Substitutions in a nanobody designed against a YCII-related domain

The nanobody covers a mostly helical surface of its target, a YCII-related domain-containing protein from Actinomycetes. This surface mixes nonpolar side chains with many charged ones, chiefly glutamates, and takes in a few loop residues. All structures and outcomes described here are computed predictions that have not been checked by experiment.

Target sequence: MSIYAVTYLYADDTALKDRHRPEHREFLGALHAEGTLLASGPYTDEDGGALLILQGEGTAAEVLSVLDPDPFRREGVVLERSIRPWNVVIGGFGTA

Starting nanobody: EVQLVESGGGLVQAGGSLRLSCVASGITDRSYLMAWYRQPPGNERDWVATIVRDRPFYADSVKGRFTVSRDNAKNTLYLQMNSLEPEDTATYYCWDAKRHIWGQGTLVTVSS

Backbone model:
Amino acid sequence: MSIYAVTYLYADDTALKDRHRPEHREFLGALHAEGTLLASGPYTDEDGGALLILQGEGTAAEVLSVLDPDPFRREGVVLERSIRPWNVVIGGFGTA
Amino acid sequence: EVQLVESGGGLVQAGGSLRLSCVASGITDRSYLMAWYRQPPGNERDWVATIVRDRPFYADSVKGRFTVSRDNAKNTLYLQMNSLEPEDTATYYCWDAKRHIWGQGTLVTVSS
């Protein structure tokens, strides 16, 4: 089980984002409840994007593919996404 | 080892219905996240539906017509396809997110 940092870059289209946000949050909430998504949230600066912390088995590409059904990706709210493996050295998600 | 075997594909007239099944064999522990994808002839594989535990999610092109469900006792994922259109013609694949494996696919052909 490895941890990955996924970055979304959002389109500059507030109406599109608002229209799809409820189903997007429902989808990510389901992934969080079953344990694949450890955390997510938008960046608070001006660039328009989000960070998602995932855990999973397999390659980075395989882990990223779990997000393919995200309404934000399917409806064009997400222009680009990237994934990087991430080693938690200090702190953690879900560990004592 | 776990294998996915799809079934239920075939030829159907537009407006018709089909129910696809995906049976997982080699049962050890359940994948909570499973999906259906489809590949139209000569095209890329497209996402159709995902189920996370019992919460379904659908591509816009199939909402209201397709229903994904699962029977955990039988380790089977279903796709009920209603009001089929020629554009639904494709090979349909089952996907297990936990194991990152695909089934062999089952062909659905919708004729006008």

Numbering is sequential along each chain and follows no antibody scheme. At the start, the binder's CDR2 lies against target E26, F27, A30, E34 and P69. CDR1 meets target L31 and E34, CDR3 meets target E57, E62, S65 and V66, and the binder's framework residue W47 rests on target P69 and R74. Each candidate is made by substitution in the best design so far and is compared with it.

T50E, in CDR2, ranks far lower than the starting design. Binder T50 sits against target P69, and with glutamate there the nanobody cannot be placed reliably. A longer, charged side chain is probably hard to accommodate against the nonpolar proline ring.

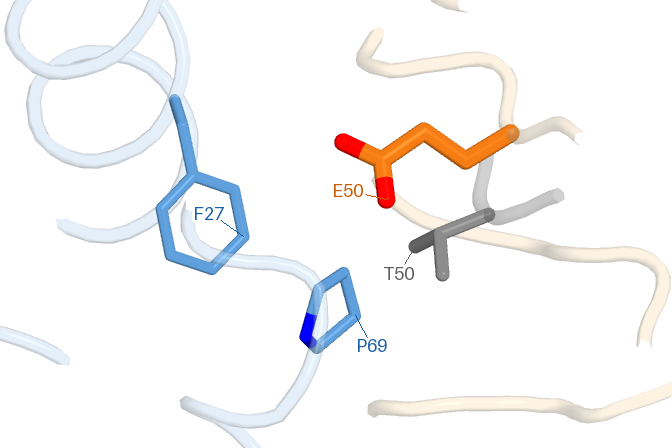
T50E near target F27 and P69, with the old side chain gray, the new one orange and target residues blue. The close-ups each come from a single predicted structure, whose polar contacts are dashed; only those that persist from model to model count as bonds in the text.

The CDR2 pair F57Y and Y58S leaves the ranking about the same and is not kept. Binder F57 lies against target E26, F27 and A30, whereas Y57 only grazes E26 and R74. Binder position 58 is peripheral with either residue. In the framework, binder Y37 gains hydrogen bonds to target D68 and the S65 backbone. That gain may be offset by losses: binder L33 leaves target L31, binder R53 leaves target E34, and the salt bridge from binder K63 to target E23 breaks.

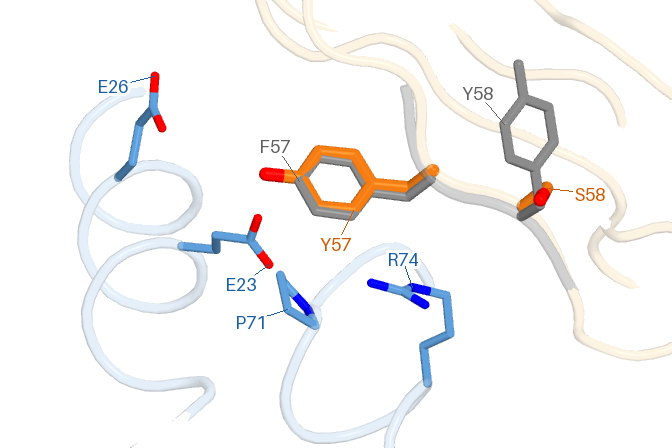
F57Y and Y58S with target E23, E26, P71 and R74, the old binder superposed on the new pose.

Predicted affinity falls with V52A in CDR2. The valine contacts target A30 and E34, while the alanine candidate has no dependable pose. Removing two methyl groups plausibly leaves a gap against the target helix.

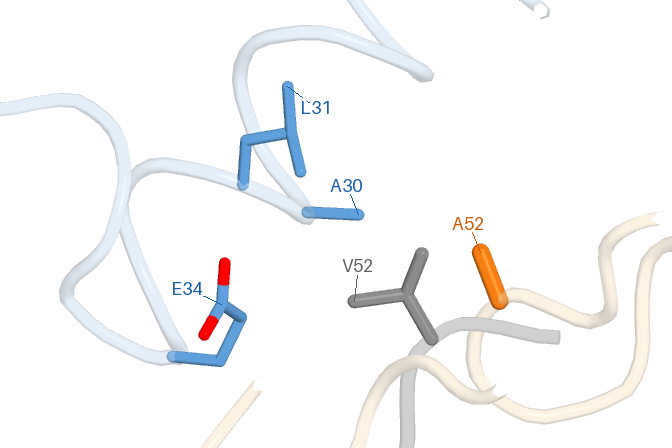
V52A beside target A30, L31 and E34.

H100K, in CDR3, is computed to be unfavorable. Binder H100 forms a hydrogen bond to the backbone of target E57 and leans on target E62. Lysine might seem suited to these acidic neighbors, but the candidate's placement is uncertain, so no new contacts are available to explain the result.

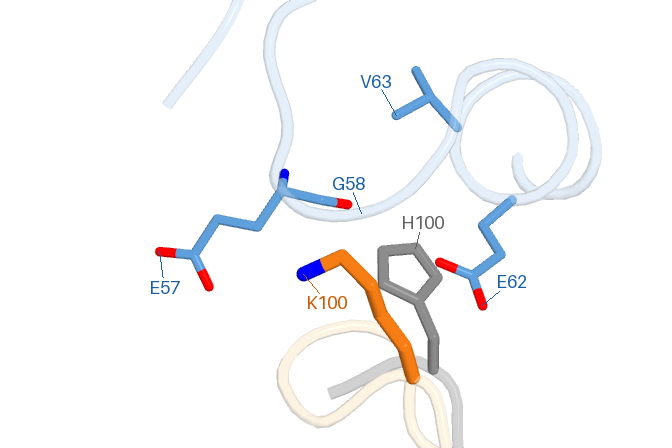
H100K superposed on the earlier pose, with target E57, G58, E62 and V63.

Combining Y32H in CDR1 with R53Y in CDR2 has a neutral predicted effect, and the starting design stays. Both original residues touch target E34. Binder Y53 preserves that contact and H32 retains only a trace of it, which suggests that neither original side chain is essential.

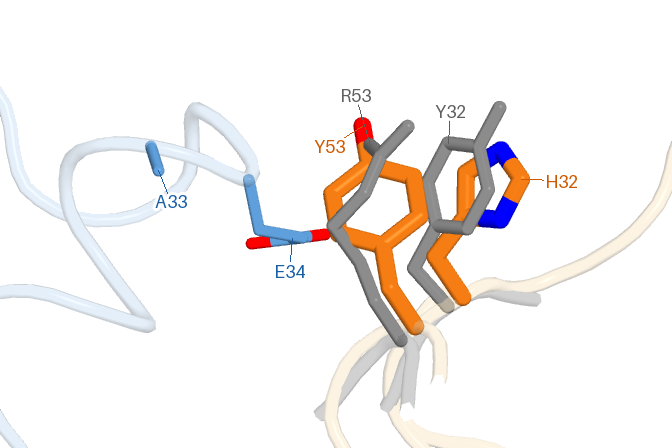
R53Y and Y32H near target A33 and E34.

With V52I, predicted affinity rises sharply, and this candidate becomes the best design so far. Isoleucine keeps the valine's contacts with target A30 and E34 and extends to F27 and L31, while binder L33 now also meets target V66. The extra carbon appears to fill a hydrophobic space on the helix, consistent with the loss when alanine shortens this side chain.

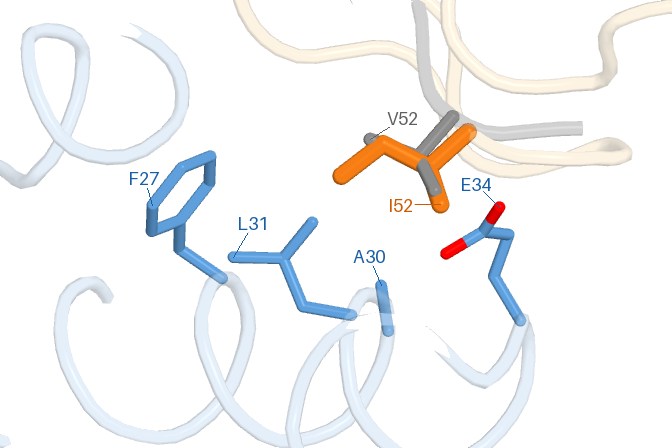
V52I among target F27, A30, L31 and E34.

R53L with R55I, both in CDR2, ranks higher, and the pair is carried forward. Binder L53 adds target A33 to the existing E34 contact. Binder I55 stays against target A30 but gives up the arginine's salt bridge to E26, and binder L33 gains contact with target E34. Nonpolar coverage of this helix may be worth more than the salt bridge, although the shares of the two substitutions cannot be separated.

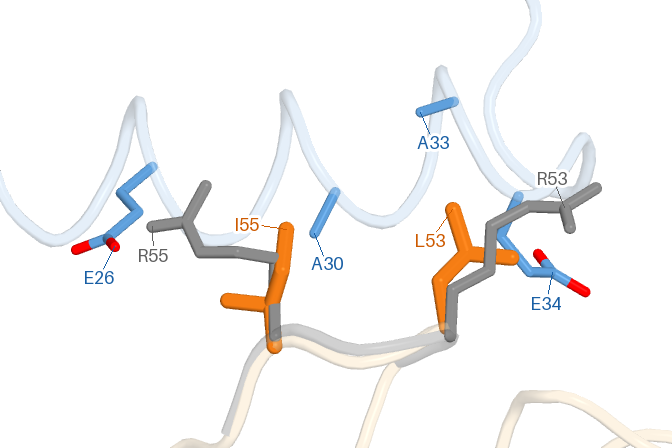
R53L and R55I with target E26, A30, A33 and E34.

The predicted effect of I52M together with K98R in CDR3 is negative. Methionine still reaches target F27, A30 and L31 but loses E34. Binder K98 only brushes target E57, and R98 is similarly loose near target M1 and E57. Flexible methionine may fit less snugly than branched isoleucine, though the pair does not isolate the cause.

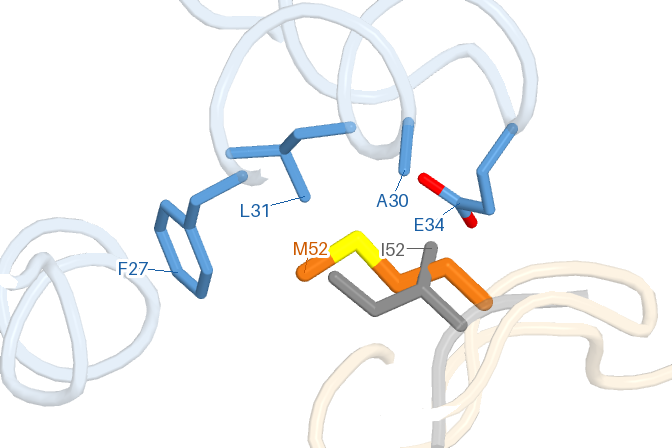
I52M among target F27, A30, L31 and E34.

F57Y with H100S is computed to be favorable, and both join the best design so far. Binder Y57 keeps target F27 and exchanges E26 and A30 for P69. Binder S100 touches target E57 and hydrogen-bonds to E62, swapping the histidine's roles with these two residues. Binder Y37 again bonds to target D68 and the S65 backbone, binder W47 gains target D68, and binder K63 loses its salt bridge to target E23. Since F57Y is neutral in its earlier pairing, the benefit may come from serine, from tyrosine in its new surroundings, or from both.

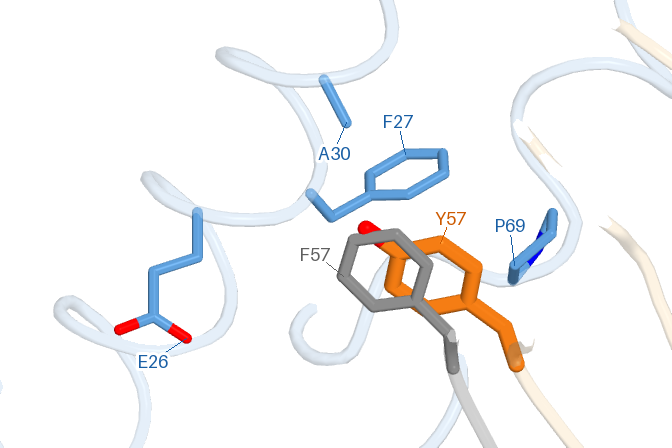
F57Y near target E26, F27, A30 and P69.

Y57R with S100A ranks far lower. The nanobody adopts a different pose: binder R57 leaves target F27 and P69 for M1 and E34, forming a salt bridge and a backbone hydrogen bond with the latter. Binder A100, without the serine's bond to target E62, ends up against target F27 and P69. Losing the aromatic ring and the serine hydroxyl together probably removes support for the earlier arrangement.

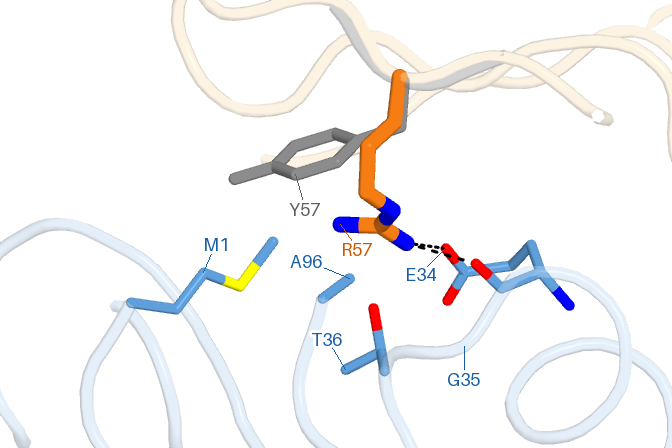
Y57R with target M1, E34, G35, T36 and A96, the old binder superposed on the new pose.

Predicted affinity is essentially unchanged by L53I with K98R, so neither is retained. Isoleucine covers target A33 and E34 just as leucine does. Binder R98 goes from the lysine's faint contact with target E57 to a salt bridge and a backbone hydrogen bond with target E34. These bonds bring no evident gain, perhaps because water competes well for such groups.

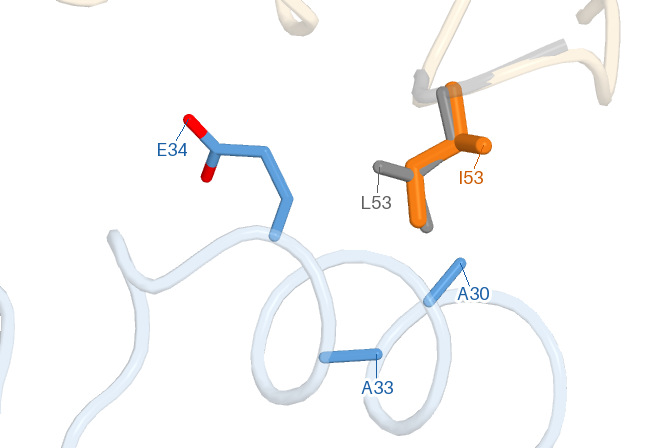
L53I beside target A30, A33 and E34.

Y32S ranks level with the best design so far and is set aside. The serine hydrogen-bonds to target E34, which the tyrosine hardly reaches, and binder K98 gains a salt bridge and a backbone hydrogen bond with the same residue. Again, added polar contacts to this glutamate make little computed difference.

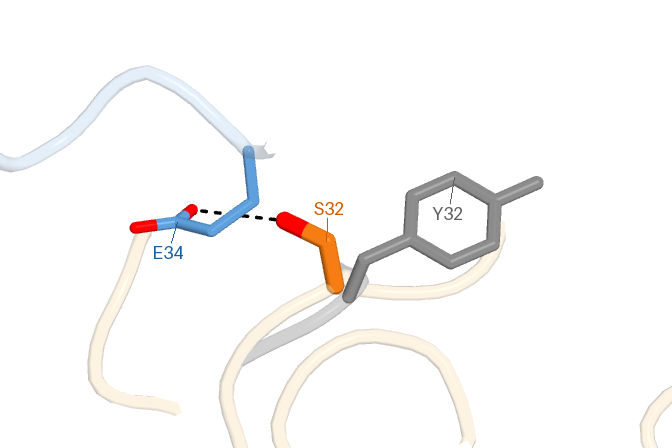
Y32S beside target E34.

K98H is computed to be neutral and is not adopted. Like the lysine, histidine stays at the margin, skimming target E57 and now also M1. Binder I52 loses contact with target E34 at no apparent cost, so losing that contact is unlikely by itself to explain the earlier result with methionine.

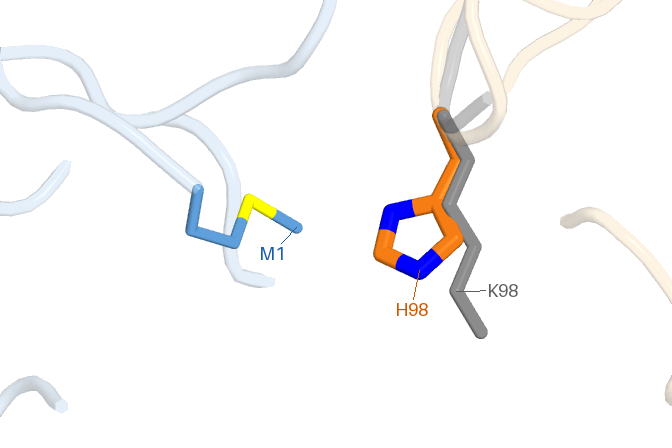
K98H near target M1.

For L33Y in CDR1 combined with I52V, the ranking holds steady, and the best design so far stands. Valine retains target A30 and L31 but loses F27 and E34. Binder Y33 keeps target L31 and V66, drops E34 and adds a hydrogen bond to the V66 backbone, while binder L53 gains target A30. Because I52V reverses a large improvement, the tyrosine may be compensating, but it is not examined alone.

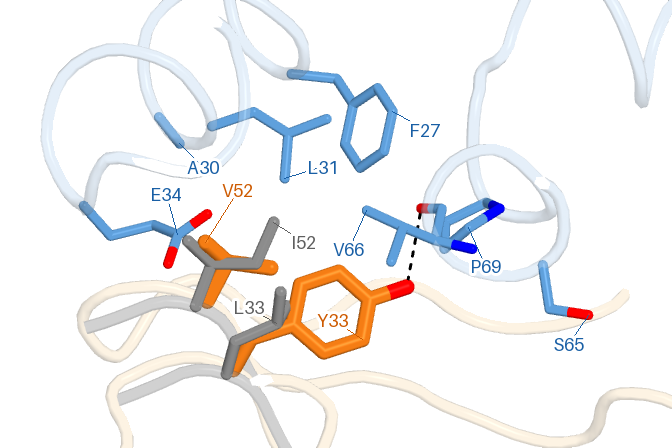
L33Y and I52V with target F27, A30, L31, E34, S65, V66 and P69.

Pairing L33H with W95Y in CDR3 makes predicted affinity fall. Binder H33 keeps target E34 and V66 but loses L31. Binder W95 spans target E62, S65 and V66, whereas the smaller tyrosine only grazes E62 and S65. A new hydrogen bond from binder Y37 to target S65 does not make up the difference. Reduced hydrophobic packing at either position, or both, is the likely cause.

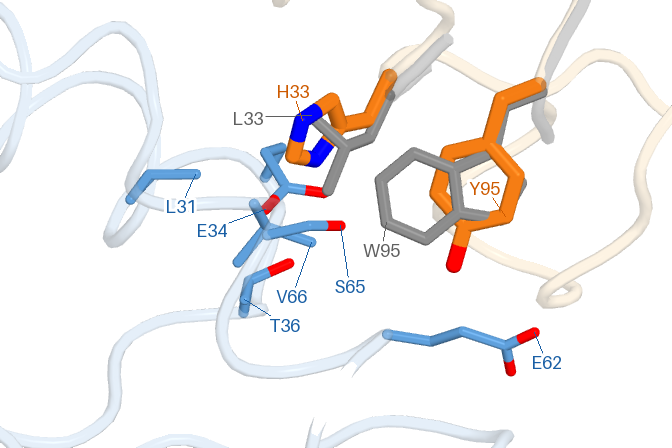
L33H and W95Y with target L31, E34, T36, E62, S65 and V66.

L53I alone has no appreciable predicted effect and is not kept. Both isomers lie against target A33 and E34, so this position seems indifferent to where the side chain branches.

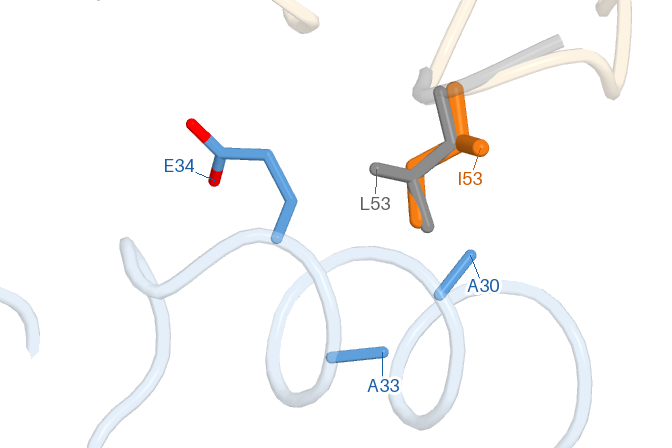
L53I with target A30, A33 and E34.

The best design overall carries V52I, R53L, R55I, F57Y and H100S. It ranks far higher than the starting nanobody, and its interface is predicted with confidence.

Final nanobody: EVQLVESGGGLVQAGGSLRLSCVASGITDRSYLMAWYRQPPGNERDWVATIILDIPYYADSVKGRFTVSRDNAKNTLYLQMNSLEPEDTATYYCWDAKRSIWGQGTLVTVSS

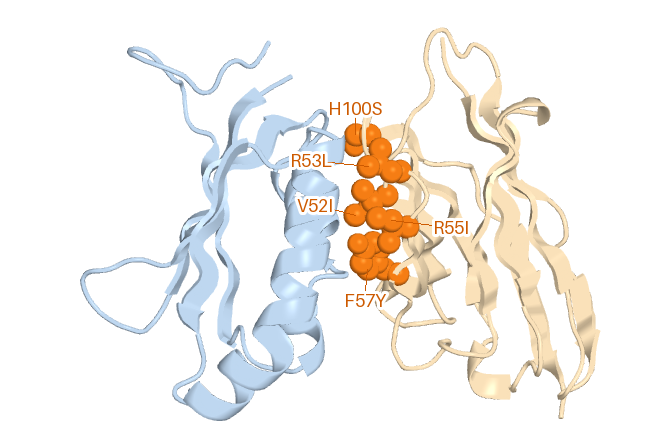
The final complex, with the target pale blue, the binder pale orange and side chains that differ from the start as orange spheres.

The predictions favor a binder that covers target F27, A30, L31 and A33 with well-fitted nonpolar side chains. The clearest preference is for isoleucine at binder position 52. Aliphatic residues at binder 53 and 55 are jointly preferred to arginines, with leucine or isoleucine serving equally at 53. Binder Y57, against target F27 and P69, is favored together with binder S100, which hydrogen-bonds to target E62. The modelled interface also rests on a bulky, largely nonpolar residue at binder 33 and tryptophan at 95 around target V66, on binder W47 and T50 at target P69, and on hydrogen bonds from binder Y37 to target S65 and D68 and from binder W102 to target E62.

In the binder, the predictions disfavor glutamate at 50, alanine at 52 and lysine at 100, as well as the pairs I52M with K98R, Y57R with S100A, and L33H with W95Y. Extra polar bonds from binder 32 or 98 to target E34 bring no clear benefit. Although this surface is rich in glutamates, its predicted preference is more for close packing than for added opposite charge.